# Designing a Helical Minibinder Against an HdeA/HdeB Family Protein

The target is an HdeA/HdeB family protein from Pseudomonadota, and the binder is a minibinder of 64 residues.

Target sequence: MKRIAIASALALVGAVSTAQAATWRFDDAAYVTCREAHAMQPQARIELANFLAEHSARRHGIVIPEDTRGGELGLLVRGGCTLAPDAYLFTVIDRAIIAQQDKLPKR

Starting binder sequence: MIEELLEILEELMERIDEDPEAAMEEFERKAERLVSRGGDPEEVEQMAEIFFSVLGKRFSEEFQ

Modelled complex:
Amino acid sequence: MKRIAIASALALVGAVSTAQAATWRFDDAAYVTCREAHAMQPQARIELANFLAEHSARRHGIVIPEDTRGGELGLLVRGGCTLAPDAYLFTVIDRAIIAQQDKLPKR
Amino acid sequence: MIEELLEILEELMERIDEDPEAAMEEFERKAERLVSRGGDPEEVEQMAEIFFSVLGKRFSEEFQ
């Protein structure tokens, strides 16, 4: 007797898949503060920071190399957020990119 | 408050090349204590501006 297993498995799989596909809207992401971002789970915080950094990089006509996220840019963002925890994370990321833009690849 | 930030930054600059994670953790600890004293938004902005100017310039010089 397996009638219950069929209905349960199909419904749960569909719901979980759609929840993982959530994307940031820039208007929502741009207003997350450093304090709020610090309270997020590490993976979610990384995804948010990458989303915001890509938007800032596009505005400045630069490319963020895939291996610099945790390097010097990461240190600048950490320090800026420590000094101004109520600042928007996007503002801190944008300032960090501006501080490094002369040595970052251009598009 | 600015004078204290400059002292903390000088300590950061001394260690950042040898042990960047430890240097940054020490900076974060001291900076958090500094900003916990409170300050107006203009002073907070000035501190952030100094931080990005000093550390960003240091990182740029390491590639020359």

Every structure and every outcome below is computed; none has been measured, so a change in binding here always means a predicted change.

## Helix 3 near the target's Arg95

The starting design is the first running best, and the first variant changes one helix 3 residue of the binder, Phe52 to Ile. It ranks higher than the starting design, by a plain margin. Phe52 packs against the target's Leu76, Gly80, Arg95 and Ala96, whereas Ile52 keeps only the contact with Arg95. Elsewhere, the binder's Ala31 now reaches the target's Leu83, while Phe51 lets go of Gly80. The gain comes despite a shorter list of contacts, which therefore doesn't explain it. Ile52 is carried forward.

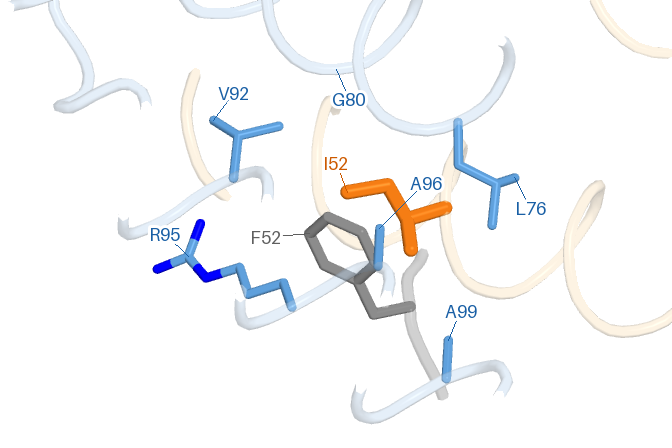
Close-up of the binder's Phe52 to Ile, with the old side chain in gray, the new one in orange and target residues including Leu76, Gly80, Arg95 and Ala96 in blue. These views use one predicted model apiece and draw its polar contacts as dashes; the discussion ignores those that don't recur across predictions.

## Helix 3 at the target's Glu72, Leu75 and Leu76

Further along helix 3, the next variant makes the substitution Phe59 to Tyr. Its predicted affinity decreases sharply. Phe59 packs on the target's Glu72, Leu75 and Leu76, and its backbone hydrogen-bonds to Lys103. Tyr59 keeps the backbone bond and the contact with Glu72 but loses both leucines. The likely reason is polarity: the added hydroxyl suits a greasy leucine surface less well than a plain ring does. Phe59 stays.

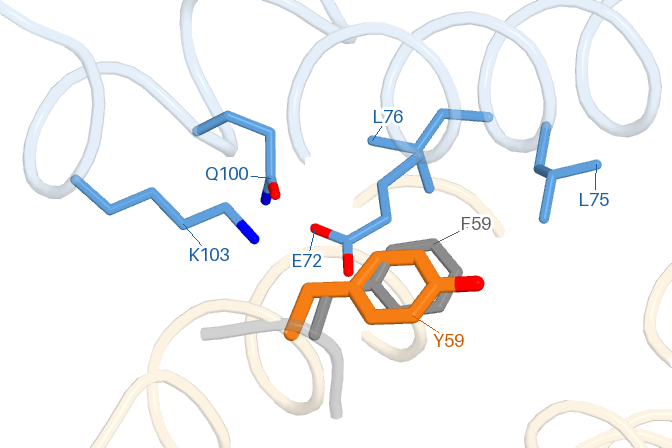
Close-up of the binder's Phe59 to Tyr, with the target's Glu72, Leu75, Leu76, Gln100 and Lys103.

Three helix 3 substitutions come together in the following variant: Phe51 to Leu, Phe59 to Met and Phe63 to Arg. By the model, it is much less likely to bind than the running best. Leu51 keeps the target's Gly79 and Leu83 but loses Leu76. Met59 also loses Leu76, along with the backbone bond to Lys103. Arg63 gives up packing on Lys103 for a salt bridge with the target's Glu72, but it also sits close to Arg69, a like charge. Lost hydrophobic contact probably contributes, though the three effects can't be separated. None is kept.

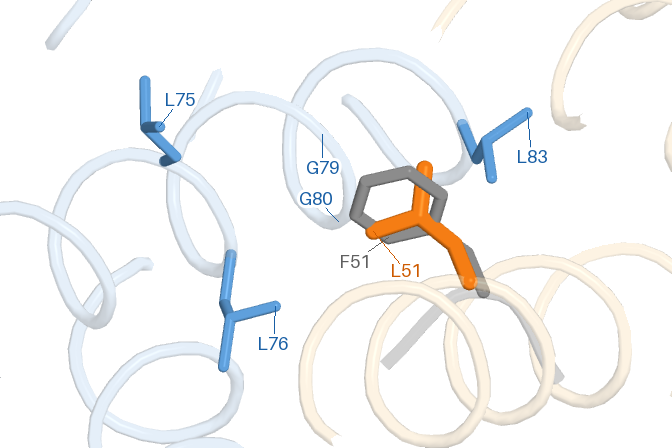
Close-up of the binder's Phe51 to Leu, with the target's Leu75, Leu76, Gly79, Gly80 and Leu83.

Another variant pairs Glu28 to Ile, on helix 2, with Phe59 to Trp. The modelled interaction gets much weaker. Trp59 reproduces every listed contact of Phe59, including the backbone bond to the target's Lys103. On helix 2, Glu28 forms a salt bridge with the target's Arg78 and packs on Thr82; Ile28 touches both residues but cannot pair with the charge. The binder's Glu21 loses its own salt bridge with Arg78 as well. Missing negative charge opposite Arg78 may be part of the cost, but the larger ring at 59 isn't cleared by this test. The running best is unchanged.

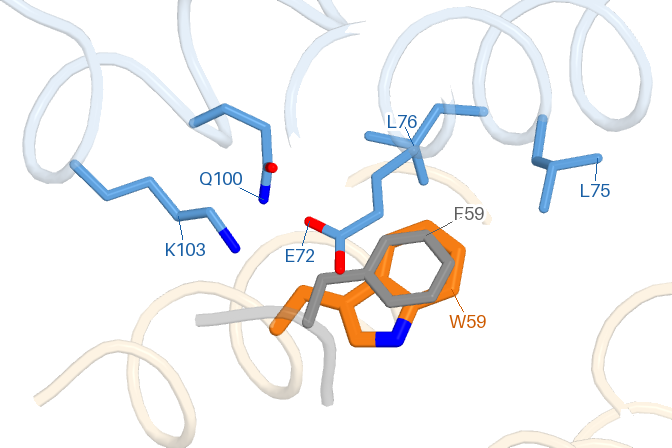
Close-up of the binder's Phe59 to Trp, with the target's Glu72, Leu75, Leu76, Gln100 and Lys103.

## Gly56 and Leu55 on helix 3

Gly56 to Asn is a single substitution in the middle of this helix. It ranks lower than the running best, a plain loss. Gly56 offers the target only a backbone hydrogen bond to Gln100. Asn56 adds a side chain that packs on the target's Leu76 and Ala99 and hydrogen-bonds to the backbone of Ala99. In exchange, both the bond to Gln100 and Phe59's backbone bond to Lys103 disappear. A plausible reading is that the extra bulk disturbs its surroundings by more than its new contacts repay. Glycine remains at 56.

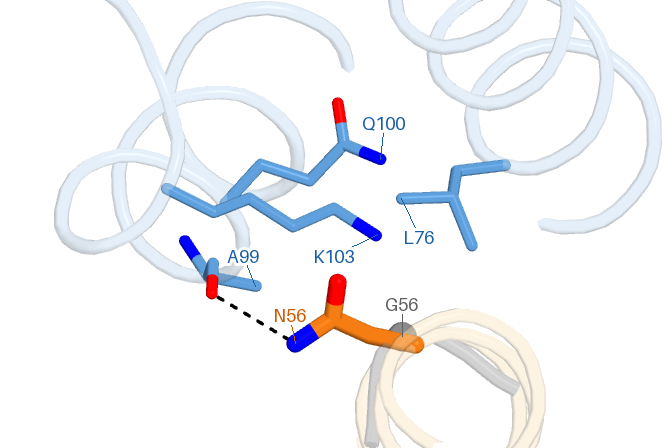
Close-up of the binder's Gly56 to Asn, with the target's Leu76, Ala99, Gln100 and Lys103.

One position earlier, the substitution is Leu55 to Trp. This variant is predicted to bind far more weakly. Leu55 packs on the target's Leu76. For Trp55 the model gives no placement reliable enough to read contacts from, so the loss can't be traced to a particular one. Size is the obvious suspect, since tryptophan is much larger than leucine. Leu55 stays.

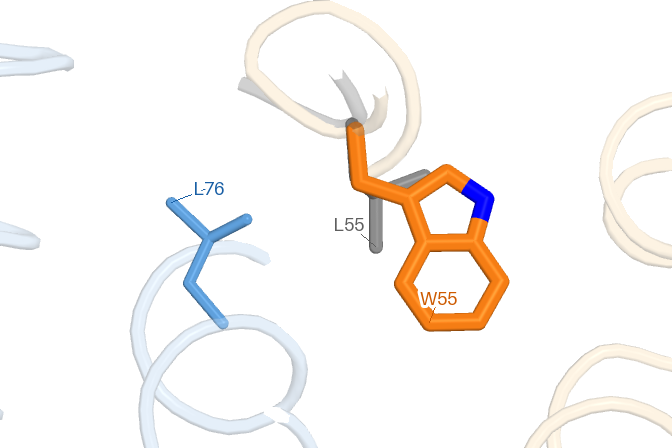
Close-up of the binder's Leu55 to Trp, laid onto the earlier design's pose, with the target's Leu76.

## Helix 2 and the target's Leu83

A paired variant changes Phe27 to Leu on helix 2 and Met47 to Leu on helix 3. Predicted affinity decreases by a large amount. Phe27 packs on the target's Leu83, but Leu27 loses that contact and merely grazes Gly79. Residue 47 touches Leu83 only lightly, before and after. The binder's Glu45 also loses its salt bridge with the target's Arg95. The smaller side chain at 27 may simply fill less space, although the pair was not split. Neither change is adopted.

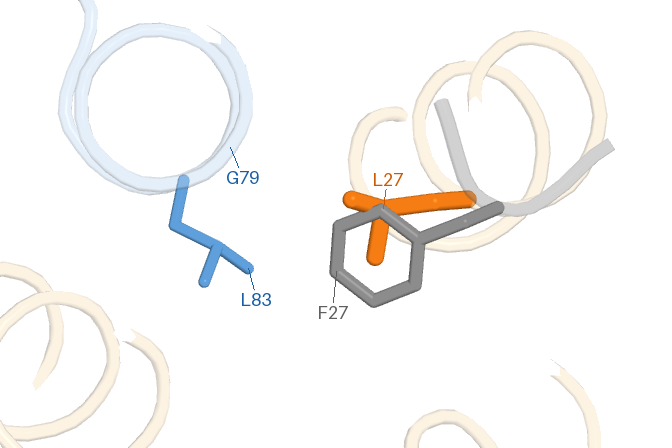
Close-up of the binder's Phe27 to Leu, with the target's Gly79 and Leu83.

Next come Ala31 to Val on helix 2 and Phe59 to Ser on helix 3. Against the running best, this variant ranks far lower. Val31 keeps Ala31's packing on the target's Leu83 and adds Thr82, while the binder's Val35 loses Leu83. Ser59 keeps none of Phe59's packing and has only a faint contact with Lys103. A small, polar serine is a poor stand-in for a large aromatic ring, which probably accounts for some of the drop; the share due to Val31 is unknown. Both original residues stay.

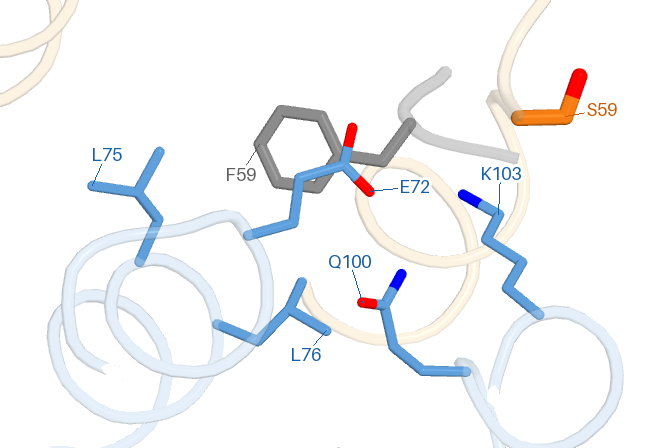
Close-up of the binder's Phe59 to Ser, with the target's Glu72, Leu75, Leu76, Gln100 and Lys103.

## The target's Leu83, Ala84 and Arg95

Leu5 to Gln, on helix 1, is now combined with Glu45 to Asp, on helix 3. The variant is less likely to bind, by the model, and the loss is plain. Leu5 packs on the target's Leu83, which Gln5 only brushes. Asp45 preserves the salt bridge that Glu45 makes with Arg95. The weaker match between a polar glutamine and a greasy leucine is a reasonable explanation, but the shorter acid at 45 may matter too. Leu5 and Glu45 are retained.

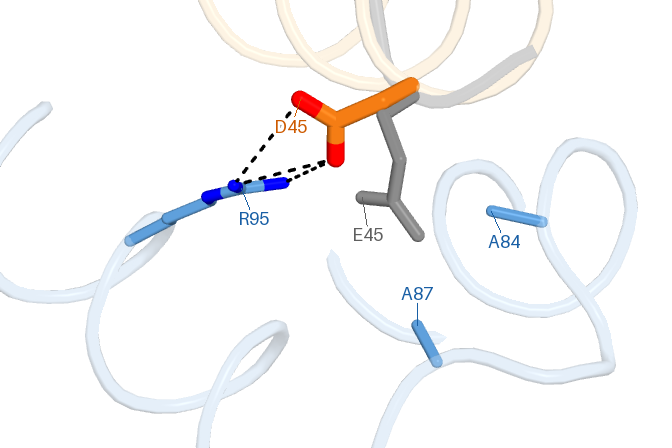
Close-up of the binder's Glu45 to Asp, with the target's Ala84, Ala87 and Arg95.

Another variant carries Pro20 to Ala on helix 2, with Val44 to Gln and Glu49 to Gln on helix 3. It is predicted to bind more tightly than the running best, by a plain margin. Residue 20 has no steady contact with the target in either form. Gln44 still packs on the target's Ala84, as Val44 does. Glu49 packs on Arg95 and forms a salt bridge with it; Gln49 makes a hydrogen bond instead. The binder's Val35 gains Pro85, and Met47 now packs on Leu83. These contacts don't show which substitution helps. All three are carried forward with Ile52.

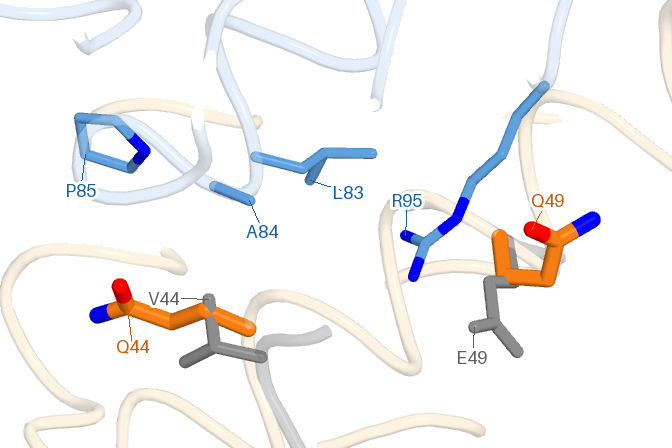
Close-up of the binder's Val44 to Gln and Glu49 to Gln, with the target's Leu83, Ala84, Pro85 and Arg95.

## Ala31 and its neighbors on helix 2

Ile16 to Val, on helix 1, is tried with Ala31 to Leu, on helix 2. The modelled interaction gets much weaker. Position 16 only skims the target's Leu75 either way. Leu31 packs on Gly79, Thr82 and Leu83, where Ala31 touches Leu83 alone. Meanwhile the binder's Phe27 loses Leu83, and Glu28 loses its packing on Thr82. The bulkier residue at 31 may be crowding its neighbors, though Val16 can't be ruled out. Ile16 and Ala31 stay.

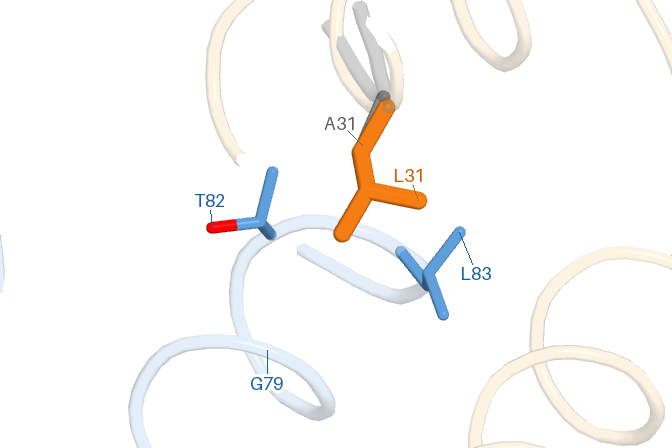
Close-up of the binder's Ala31 to Leu, with the target's Gly79, Thr82 and Leu83.

## Helix 3 from Arg95 to Glu72

This variant makes three helix 3 substitutions at once: Ile52 to Pro, Phe59 to Lys and Glu62 to Arg. Its predicted affinity falls steeply. In the running best, Ile52 packs on the target's Arg95, Phe59 holds its usual contacts, and Glu62 lies close to Glu72, a like charge. The new complex isn't modelled reliably enough to list contacts for any of the three. Proline commonly disrupts helices, so it is a likely contributor, but nothing here separates it from the two added positive charges. All three are dropped.

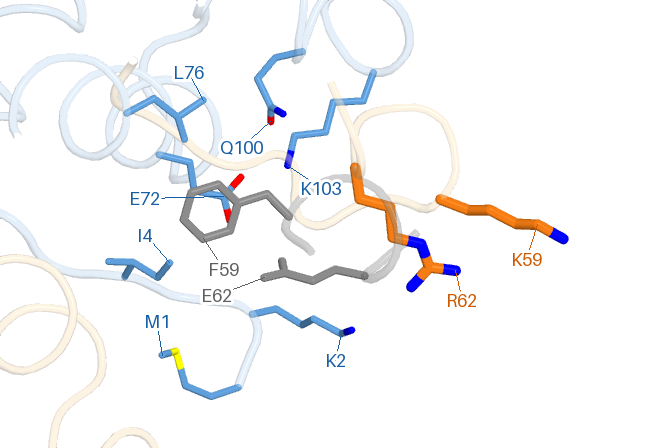
Close-up of the binder's Phe59 to Lys and Glu62 to Arg, laid onto the earlier design's pose, with target residues including Lys2, Glu72, Leu76, Gln100 and Lys103.

Gln49 to Glu restores the starting residue at a single position. The variant ranks level with the running best. Gln49 hydrogen-bonds to the target's Arg95, and Glu49 forms a salt bridge with it. Both side chains can satisfy an arginine, which fits the even result. The comparison also suggests that the earlier gain made with Gln49 came mainly from Ala20, Gln44 or the two together. Gln49 is kept.

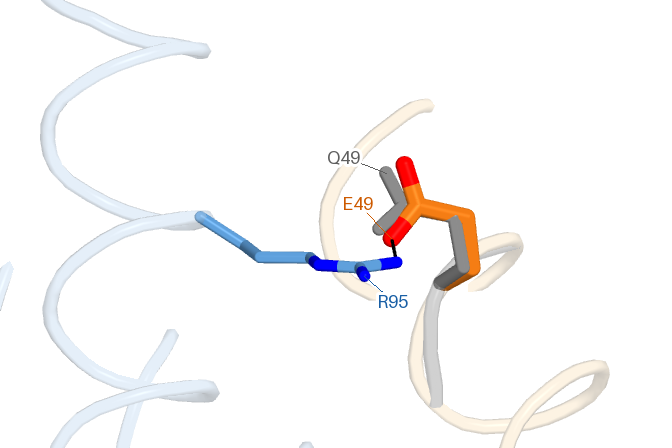
Close-up of the binder's Gln49 to Glu, with the target's Arg95.

## Met24 on helix 2

Ala20 to Asn and Met24 to Gln are both on helix 2. Together they make a variant that is much less likely to bind, by the model. Asn20 adds only a fleeting contact with the target's Leu75. Met24 packs on Leu75 and Arg78; Gln24 keeps Leu75 but loses Arg78, and the binder's Glu21 loses its salt bridge with that same arginine. A polar amide is probably a weaker partner for Leu75 than methionine, but Asn20 may share the blame. Ala20 and Met24 stay.

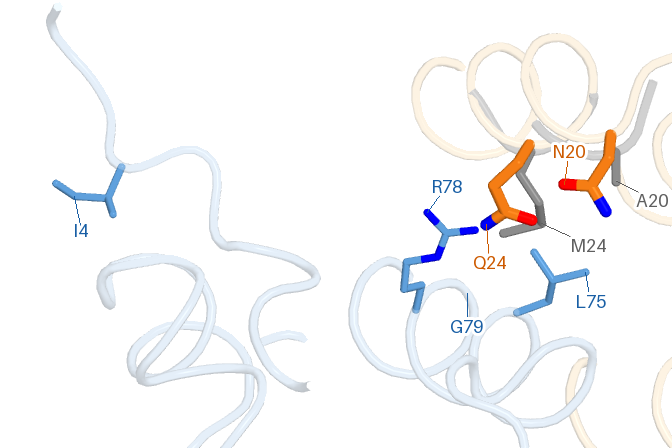
Close-up of the binder's Met24 to Gln and Ala20 to Asn, with target residues including Leu75, Arg78 and Gly79.

Met24 to His is then paired with Ala48 to Tyr on helix 3. This variant ranks far lower. Yet His24 keeps both of Met24's contacts and adds a side-chain hydrogen bond to the backbone of the target's Leu75. Tyr48 keeps Ala48's packing on Gly80, adds Val92 and Arg95, and hydrogen-bonds to the backbone of Val92. The binder's Ile52 moves from Arg95 to Leu76. More contacts accompany a worse prediction, so the contacts don't explain it; the large ring at 48 may be too bulky. Met24 and Ala48 remain.

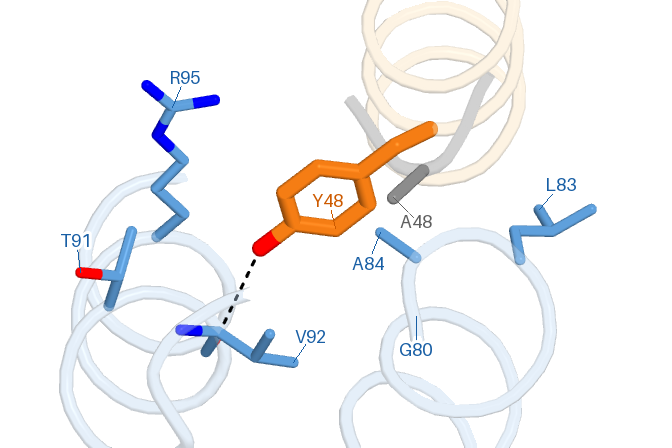
Close-up of the binder's Ala48 to Tyr, with target residues including Gly80, Val92 and Arg95.

## Glu21 and Glu28 facing the target's Arg78

Two helix 2 acids are replaced here, Glu21 to Gln and Glu28 to Ala, alongside Phe59 to Met on helix 3. The variant is predicted to bind far more weakly. Glu21 and Glu28 each form a salt bridge with the target's Arg78, and both bridges vanish. Gln21 has no steady contact, and Ala28 scarcely reaches Arg78 or Thr82. Met59 loses Leu75 but keeps Glu72, Leu76 and the backbone bond to Lys103. Removing two negative charges that face an arginine is a likely cost, though Met59 may add to it. None of the three is kept.

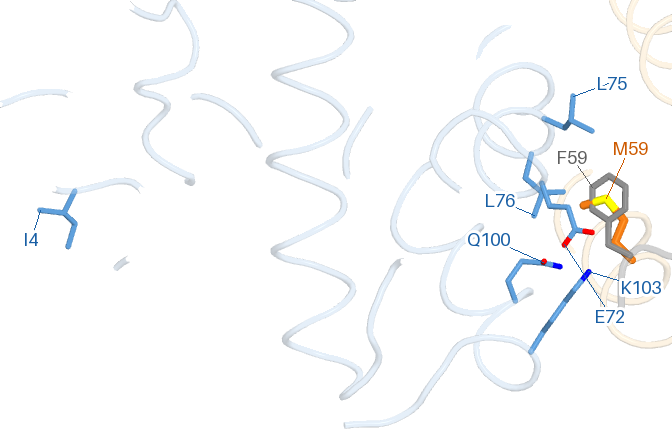
Close-up of the binder's Phe59 to Met, with target residues including Glu72, Leu75, Leu76, Gln100 and Lys103.

## Positions 47 to 52 on helix 3

Gln49 to Glu returns, this time with Ile52 to Leu. The pair ranks plainly lower than the running best. Glu49 again forms its salt bridge with the target's Arg95. Leu52 packs on Leu76, Arg95 and Ala96, more than Ile52's single contact with Arg95, while the binder's Gly56 loses its backbone bond to Gln100. Since Glu49 alone makes no real difference, the loss points to Leu52. The two side chains are equally greasy and similar in size, so the preference probably concerns shape. Ile52 stays.

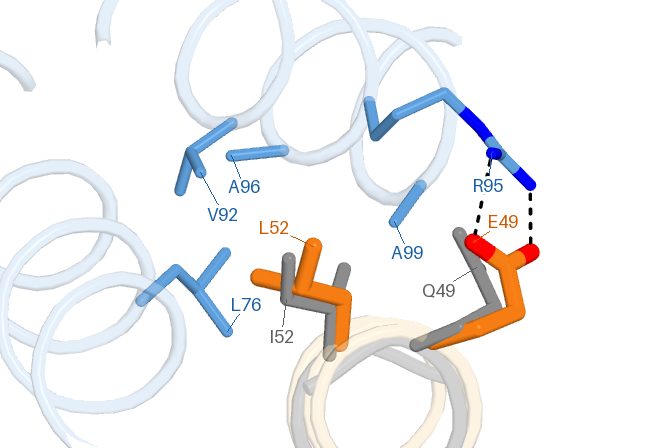
Close-up of the binder's Ile52 to Leu and Gln49 to Glu, with the target's Leu76, Val92, Arg95, Ala96 and Ala99.

Met47 to Phe is tested alone. Predicted affinity is essentially unchanged. Met47 packs on the target's Leu83, and so does Phe47. Both are large and hydrophobic, which fits the tie. Met47 is kept.

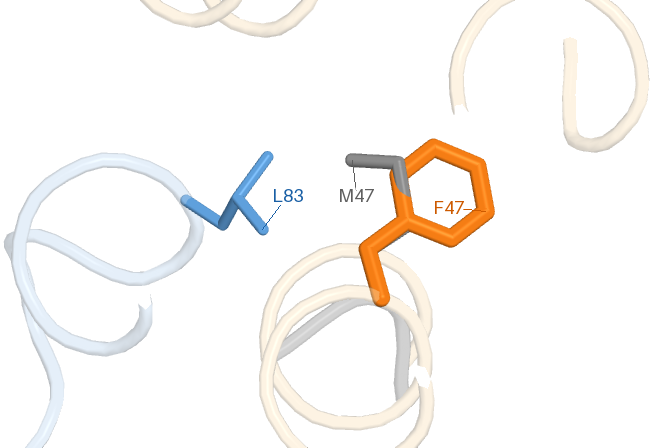
Close-up of the binder's Met47 to Phe, with the target's Leu83.

## Positions 48 and 60 on helix 3

Ala48 to Ser is combined with Ser60 to Arg. Predicted affinity increases by a plain margin. Ser48 keeps Ala48's packing on the target's Gly80 and adds a side-chain hydrogen bond to that residue's backbone. Ser60 makes only glancing contacts, whereas Arg60 hydrogen-bonds to the backbone of Ala99 and to Gln100. The binder's Gly56 loses its own bond to Gln100. New polar contacts are a plausible source of the gain, but the two substitutions aren't separated. Both are carried forward.

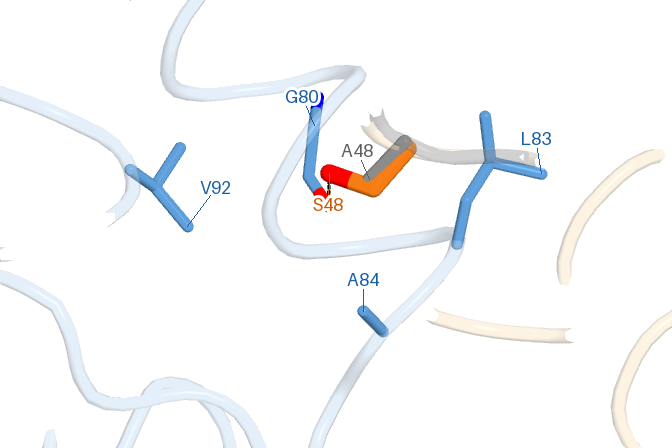
Close-up of the binder's Ala48 to Ser, with the target's Gly80, Leu83, Ala84 and Val92.

## The final design

This last variant is the overall best, and it ranks far above the starting design. It carries Ala20, Gln44, Ser48, Gln49, Ile52 and Arg60.

Final binder sequence: MIEELLEILEELMERIDEDAEAAMEEFERKAERLVSRGGDPEEQEQMSQIFISVLGKRFREEFQ

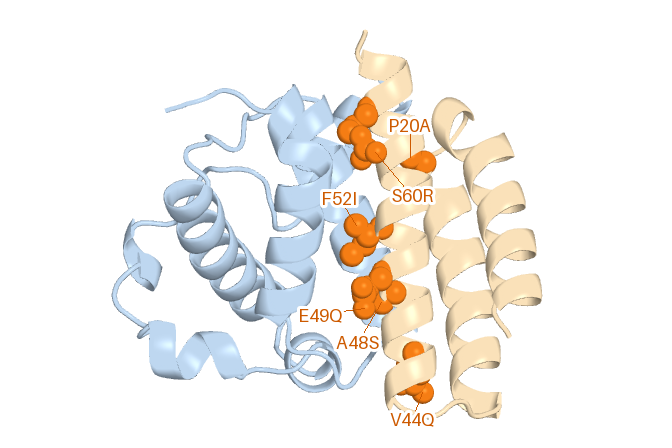
The whole final complex, with the target in pale blue, the binder in pale orange and the side chains that differ from the start as orange spheres.

## What this target wants from a binder

The predictions favor a greasy helix 3 surface against the target's Leu76 and its neighbors. Position 59 is the clearest case: phenylalanine is favored, and tyrosine alone costs a great deal. Methionine, tryptophan, serine and lysine also accompany large losses there, but always with other changes. Leucine suits position 55, where tryptophan fares far worse. At 52, isoleucine outranks phenylalanine and probably leucine. Glycine is preferred to asparagine at 56.

On helix 2, the predictions favor glutamates at 21 and 28, facing the target's Arg78, and methionine at 24. Phenylalanine at 27 and a small alanine at 31 look like the safer choices near Leu83. The evidence for all five comes from combined changes, so it is suggestive rather than firm.

Some positions are more forgiving. Residue 47 can be methionine or phenylalanine, and residue 49 can be glutamine or glutamate opposite Arg95. Glutamine is accepted at 44. A small serine at 48 and a long, polar arginine at 60 are favored as a pair.

What to avoid is polarity against the leucines, bulk where a small residue already fits, and loss of negative charge near Arg78. Counting contacts is not enough: several variants gain them and are still predicted to bind more weakly.